The target was an HTH arsR-type domain-containing protein, a member of a family of winged helix-turn-helix DNA-binding proteins. Its site spanned a helical face with several charged side chains and an adjoining, largely hydrophobic hairpin of two strands and a loop.

Target sequence: MGLTKTEIFTEEQNALAIALKAMAHPARIAILQQIIKANACICGDLVDELGLAQATISQHLKELKNAGIIQGTIEGVSVCYCINPEVWSALQKQLSGFFNTYNLKPNCC

Starting sequence of the 64-residue minibinder: SMSKKELLEYAKRAMRIAKAAGDKELARRVFETTIIMGQEIEDEENHEEFIDGLMDLRFALKNL

Folding the sequences together gives this model.
């Protein structure tokens, strides 16, 4: 189920929900982890390593692209994809800000 | 004279034809030709939309 923008929620609430929704699938987490590990744009066979059907992986990549989390680059006669660093940094700040509204005090361990 | 937006529209139509025919080689040629032609167009205004469209064409090609 996806989240939609409504008049009853703030723009900040909607933006946070959209960002969380874009990452809210184990396949998309796994895809992002592989891109991060490669530390480069992906031009080829990342999806074969996940053991998922081709159409399923393509849909997950499209979800990440539509959220702006990954972006394309032209390399030769191909388009490769990589993390959008500006969006990634903005997500880090947004999520950290949200989590920091609750005060976690060390009181054990 | 052709914008990247106009090129992308042509490419999307050609890709639909290739998919309807089940013609993987035509689909690949559409995708690669679109990239080559786009690199010769100076069109900063439409460049991001063009890249996004190329990603969609790549997804379509992989699912054929």
């Amino acid at each position: 189920m996806g989240l939609t923008k409504t008049e009853i929620f703030t723009e900040e609430q909607n933006a946070l929900a959209i960002a969380l929704k874009a990452m809210a699938h184990p396949a998309r987490i796994a895809i992002l982890q592989q891109i991060i590990k490669a530390n480069a744009c992906i031009c080829g066979d990342l999806v074969d390593e996940l053991g998922l059907a081709q159409a399923t992986i393509s849909q997950h990549l499209k979800e990440l692209k539509n959220a702006g989390i990954i972006q394309g680059t032209i390399e030769g006669v191909s388009v490769c994809y990589c993390i959008n660093p500006e969006v990634w940094s903005a997500l880090q700040k947004q999520l950290s800000g949200f989590f920091n509204t609750y005060n976690l005090k060390p009181n054990c361990c | 004279s052709m914008s990247k937006k106009e090129l992308l529209e042509y490419a999307k139509r050609a890709m639909r034809i290739a998919k309807a025919a089940g013609d993987k080689e035509l689909a690949r040629r559409v995708f690669e030709t679109t990239i080559i032609m786009g690199q010769e167009i100076e069109d900063e205004e439409n460049h991001e939309e063009f890249i996004d469209g190329l990603m969609d064409l790549r997804f379509a090609l992989k699912n054929l």

In the starting complex, binder helix 2 lay against the hairpin through E32, I35, I36 and Q39, while helix 3 met its strands through I51, L54 and M55. All structures and effects here came from comparing computed models, and none was measured. Each design was made from the baseline, the best sequence up to that point.

Design 1 combined M55K and F59W in binder helix 3. M55 had rested on target Y81, while F59 had no consistent partner. For the binder in complex with the target, the pair was predicted to be a strongly affinity-reducing change. The variant could not be placed reliably. A charge beside the hydrophobic strands may have been costly, though the tryptophan could also have contributed.

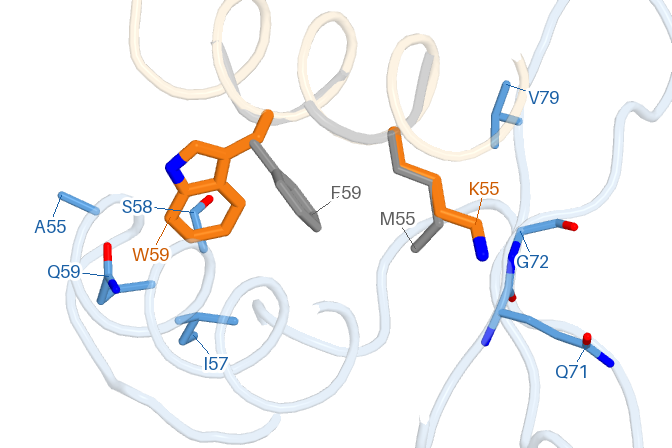
M55K and F59W overlaid on the baseline pose near target A55, S58 and V79, with old side chains gray, new ones orange and target residues blue. In every panel, a dashed line is a polar contact in that particular model; some don't hold up in repeat predictions, and the text doesn't count them.

Design 2 paired M55R with R58M. Binder M55 had contacted target Y81, and R58 had grazed target G44. After these substitutions, predicted affinity was far lower. No dependable binding mode emerged. Net charge was unchanged, which suggested that the placement of charged and nonpolar groups along the helix mattered.

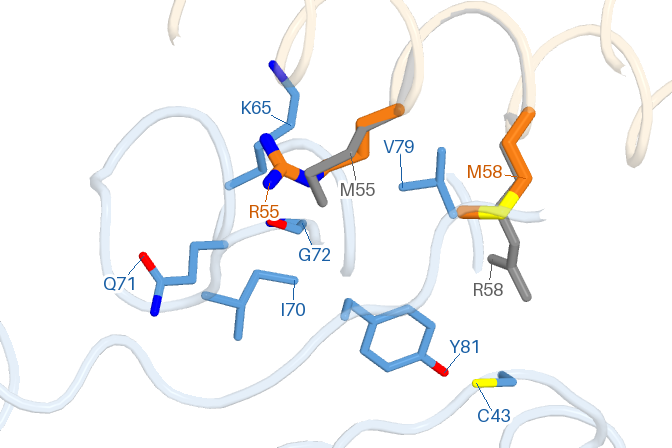
M55R and R58M overlaid on the baseline pose near target C43, V79 and Y81.

Design 3 made the single substitution M55S, shortening the side chain that lay against target Y81. Relative to the baseline, M55S was predicted to bind about the same, and it was not kept. The serine hydrogen-bonded to target S58 and Y81, and binder F59 gained contact with target I57. These interactions plausibly offset the loss of methionine's nonpolar bulk.

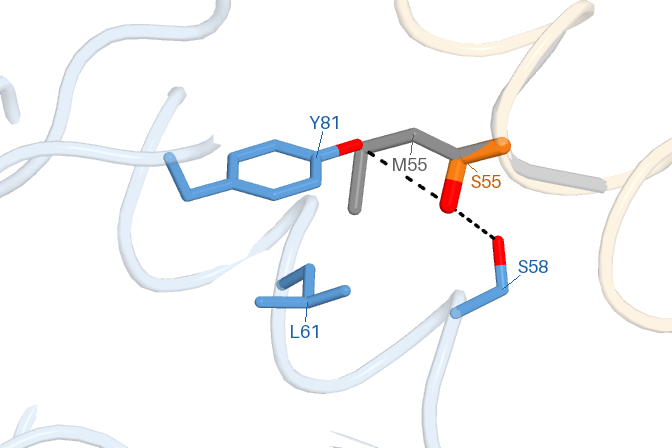
M55S beside target S58, L61 and Y81, with the old binder overlaid on the new pose.

Design 4 introduced Q39F in helix 2, where the glutamine had leaned on target I74. For this variant, the interface was predicted to bind far worse. Its position on the target became uncertain. Although isoleucine is a hydrophobic partner, a rigid ring may not have fitted where a flexible, polar side chain had.

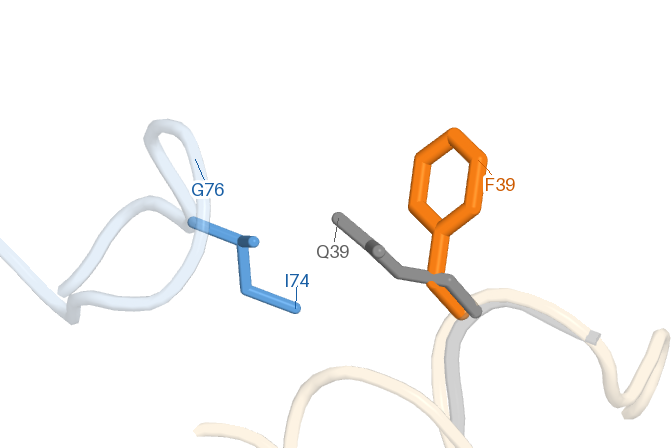
Q39F overlaid on the baseline pose near target I74 and G76.

Design 5 combined H47F and F59V in helix 3, where neither original residue had a persistent target contact. The pair was modelled as an affinity-enhancing change and became the baseline. Binder V59 settled against target Q54 and A55, while F47 just brushed target G72. Compact valine may have suited the helical face better than phenylalanine, but neither substitution was tested alone.

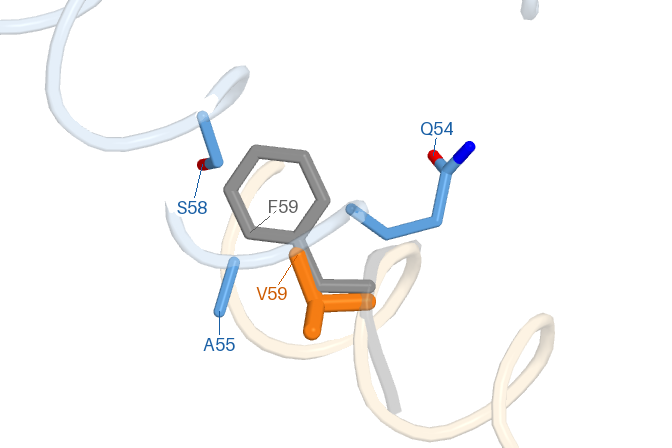
F59V beside target Q54, A55 and S58, with the old binder overlaid on the new pose.

Design 6 carried I35M in helix 2. The isoleucine had sat against target V77 and S78 at the hairpin's tip. After I35M, computed affinity was far lower, and no trustworthy arrangement was found. Both residues are hydrophobic, so isoleucine's branched, less flexible shape was probably what mattered.

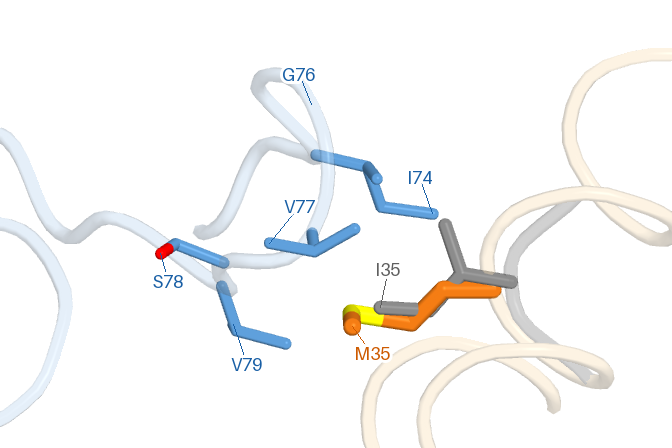
I35M near target I74, V77, S78 and V79.

Design 7 reversed two binder charges with E32R and E48K. E32 had touched target V77, and E48 had formed a salt bridge with target K65. Relative to the baseline, the variant was expected to bind much worse. Its docking was unresolved. Repulsion between the new lysine and target K65 was a plausible cause, although the arginine may have added to the loss.

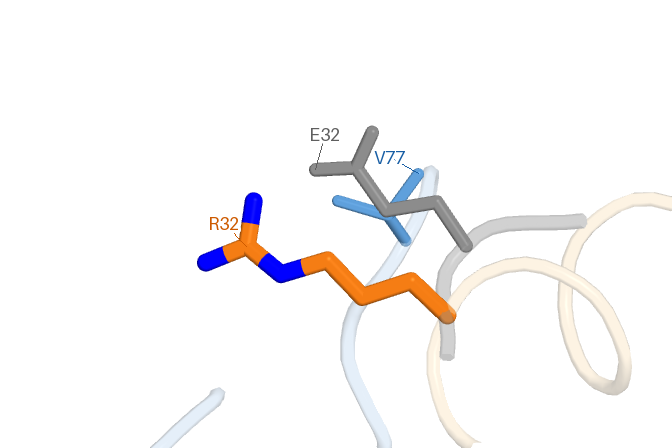
E32R beside target V77.

Design 8 introduced D52A in helix 3. The aspartate had lain against target K62 and made a salt bridge with target K65. For the D52A variant, the modelled interface bound far worse, with no well-defined placement. This single substitution suggested that the two target lysines needed an acidic partner here, even with binder E48 still present.

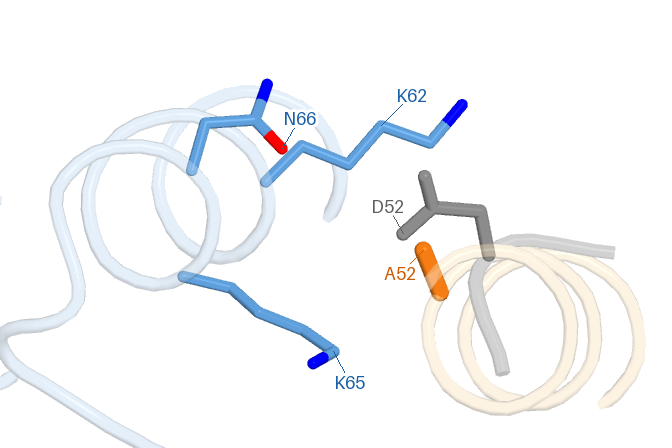
D52A near target K62, K65 and N66.

Design 9 joined M55G with R58N. In this baseline, binder M55 contacted target S58, L61, K62 and Y81, and binder R58 hydrogen-bonded to the backbone of target G44. Together the substitutions were predicted to be a sharply affinity-reducing change. The complex had no reliable geometry. Glycine removes packing and tends to destabilize helices, while asparagine was probably too short to reach G44.

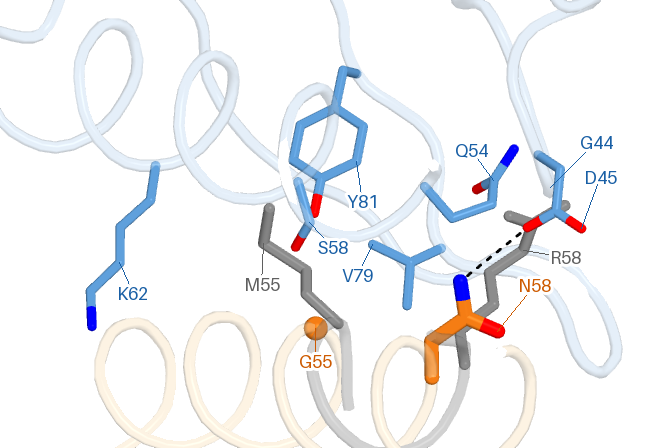
M55G and R58N near target G44, D45, S58 and Y81.

Design 10 made four helix 3 substitutions: D52W, L54V, V59A and K62H. Binder D52 and K62 had formed salt bridges with target K65 and D45, respectively. L54 had covered target I74 and V79, and V59 had met target Q54 and A55. After these changes, predicted affinity was much lower. New contacts could not be assigned. Losing charge pairs while shrinking two nonpolar side chains offered several possible causes.

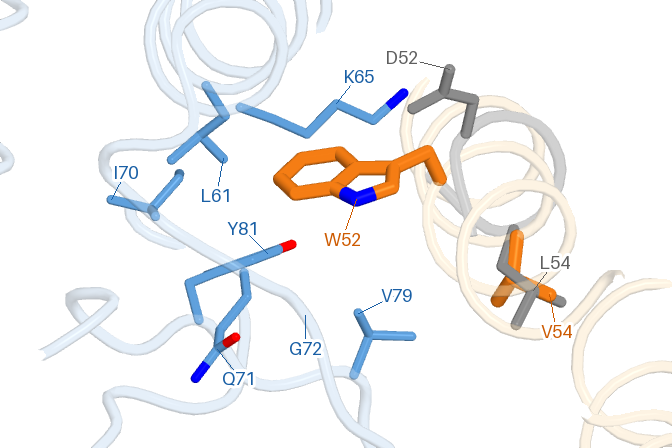
D52W and L54V near target L61, K65, V79 and Y81.

Design 11 comprised E48D, I51M, L54V and D56E. Binder E48 and D56 had paired with target K65 and K62, respectively. I51 had touched target K65, G72 and I74, and L54 had touched target I74 and V79. Relative to the baseline, the set was predicted to bind far worse, and it yielded no convincing pose. Every substitution preserved chemical class, pointing to side-chain length and shape as the likely issue.

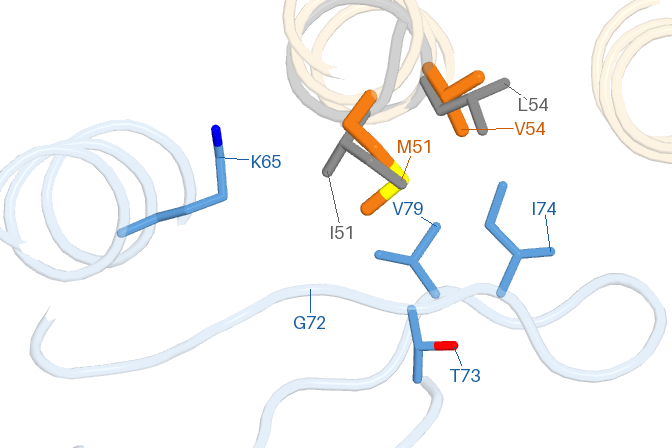
I51M and L54V near target K65, G72, I74 and V79.

Design 12 placed Y10I in helix 1, where the tyrosine had made no lasting target contact. For this variant, the interface was predicted to bind better, and Y10I was carried forward. The isoleucine did not engage the target either, but binder R58 gained a salt bridge with target D48 and a hydrogen bond to target Q54. The effect was presumably indirect, perhaps through altered packing between the binder's helices.

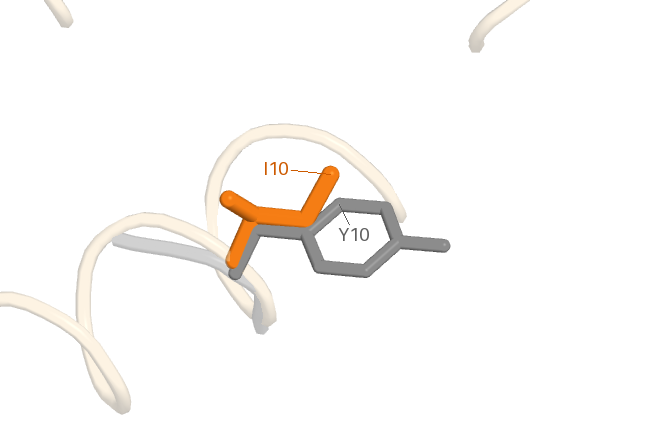
Y10I in the binder, with no target residue close enough to draw.

Design 13 combined E32K, E48K, R58Q and V59A. Binder E32 had contacted target V77, E48 had paired with target K65, and V59 had met target Q54 and A55. R58 had linked target G44, D45, D48 and Q54. The combination was computed to be a heavily affinity-reducing change, leaving the bound orientation uncertain. Lost salt bridges probably contributed, since neither lysine at 48 nor glutamine at 58 could preserve them.

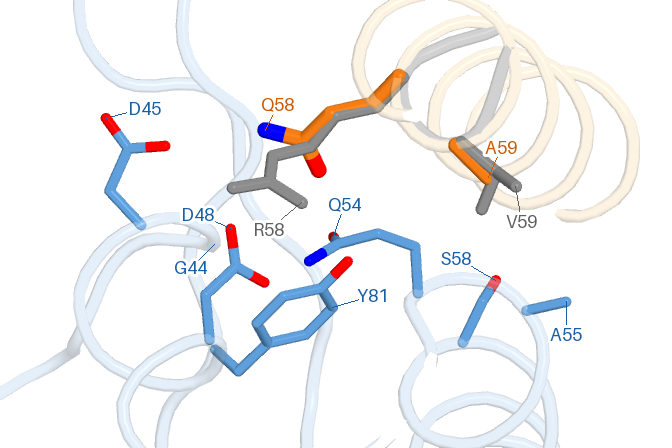
R58Q and V59A overlaid on the baseline pose near target G44, D45, D48, Q54 and A55.

Design 14 introduced M55Q, replacing a methionine that by then lay against target L61, K62 and Y81. After M55Q, modelled affinity was lower. The glutamine touched target S58 and Y81, and binder I51 picked up target T73, but binder R58 lost its salt bridge with target D48. The amide apparently gave up nonpolar packing without the compensating hydrogen bonds that serine had made on the earlier baseline.

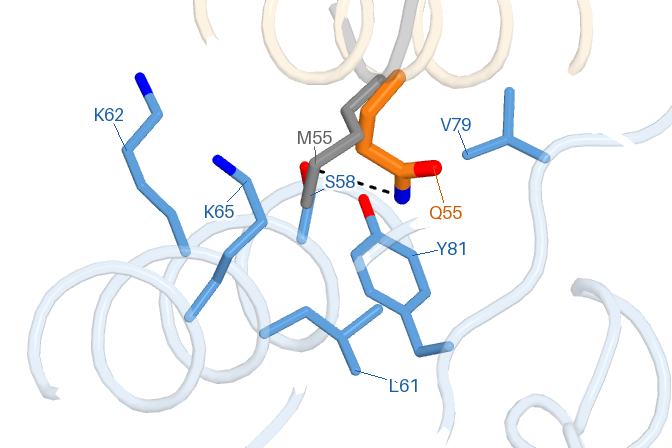
M55Q among target S58, L61, K62 and Y81.

Design 15 brought together I36E, D52W, M55F and R58F. Binder I36 had rested on target V77, and M55 on target L61, K62 and Y81. D52 had paired with target K65, and R58 with target D45 and D48. Relative to the baseline, the variant was expected to bind far worse. No credible docking was obtained. Aromatic rings could not replace the salt bridges, and a charge beside V77 may also have hurt.

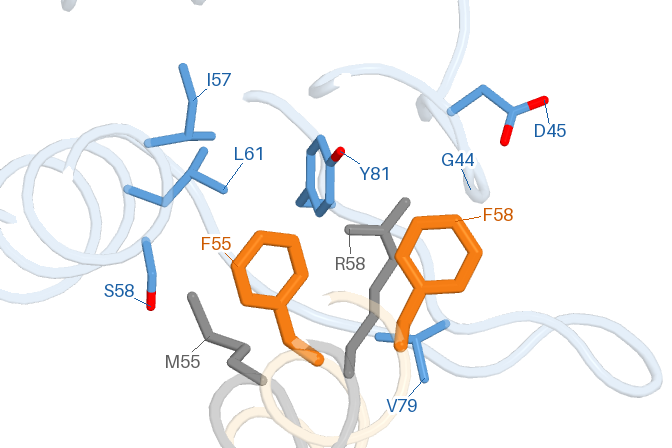
M55F and R58F near target G44, D45, L61 and Y81.

Design 16 contained A11G and I17R in helix 1, L61W in helix 3 and L64I at the binder's C-terminus. None of the old residues had consistently touched the target. For this variant, the interface was predicted to bind better, and all four substitutions entered the baseline. The new residues also lacked steady contacts. Binder I51 and M55 both gained target V79, while M55 left target L61 and K62. A small shift toward the hairpin may have helped, but the contacts did not reveal which substitution was responsible.

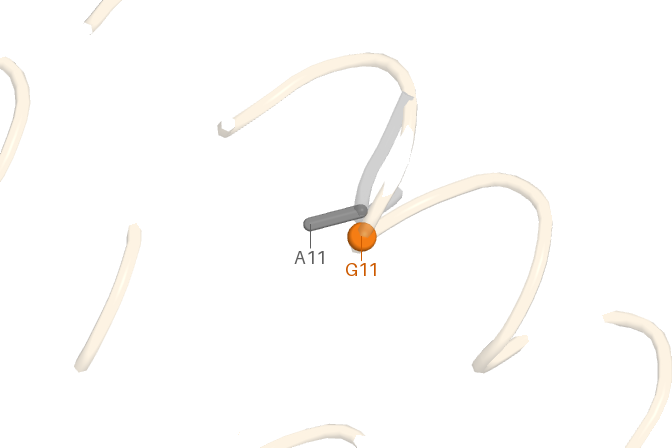
A11G in the binder, with no target residue near enough to show.

Design 17 made the substitution I51S in helix 3. The isoleucine had nestled among target K65, G72, I74, V79 and Y81. In the complex, I51S was predicted to be a severely affinity-reducing change, and the binder had no clear placement. A small polar side chain probably left this central, mostly nonpolar patch unfilled.

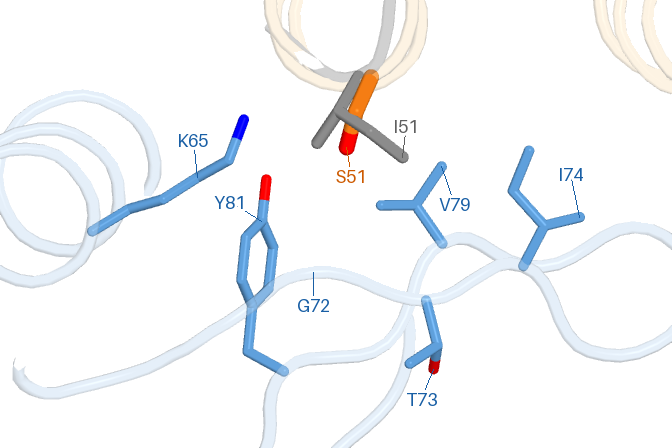
I51S among target K65, G72, I74, V79 and Y81.

Design 18 carried E32K alone, at the helix 2 position that touched target V77. After E32K, predicted affinity was lower. The lysine still lay against V77 and added a hydrogen bond to its backbone, so the contacts did not explain the decline.

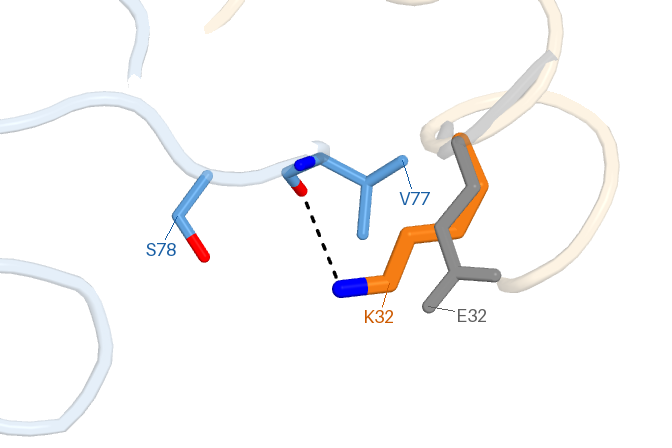
E32K beside target V77 and S78.

The best design overall was design 16, which carried Y10I, A11G, I17R, H47F, F59V, L61W and L64I. It was predicted to bind far better than the starting binder, with a confidently modelled interface.

Final sequence: SMSKKELLEIGKRAMRRAKAAGDKELARRVFETTIIMGQEIEDEENFEEFIDGLMDLRVAWKNI

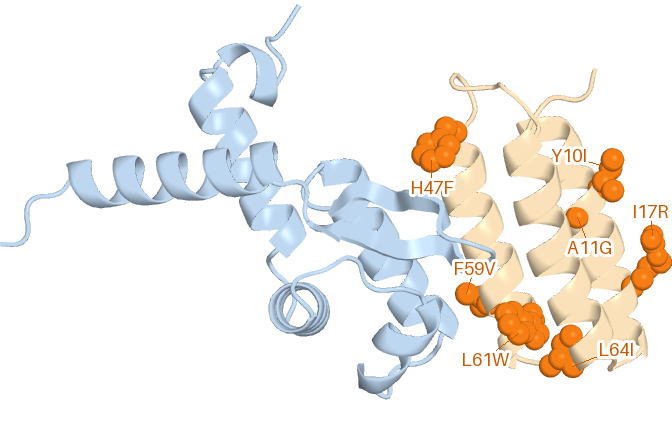
The whole final complex, with the target pale blue, the binder pale orange and side chains that differ from the start as orange spheres.

Against this target, the predictions favored closely fitted hydrophobic packing on the hairpin. Binder I35 and I36 covered target V77, while Q39, F50, I51, L54 and M55 covered the surface formed by target I74, V79 and Y81. Single substitutions supported isoleucine at binder positions 35 and 51, glutamine over phenylalanine at 39, and glutamate over lysine at 32. Position 55 suited methionine and, in the starting background, tolerated a hydrogen-bonding serine, whereas glutamine fared worse.

On the helical face, the models favored complementary charges: acidic binder residues at 48 and 52 facing target K65, arginine at 58 reaching target G44, D45, D48 and Q54, and lysine at 62 pairing with target D45. A compact valine at 59 fitted against target Q54 and A55. Of these positions, only 52 was tested alone. The predictions argued against removing these salt bridges, shrinking the central isoleucine or assuming that similar side chains were interchangeable. Every predicted gain came from positions that had lacked steady target contacts, which favored keeping the established interface and varying the residues around and behind it.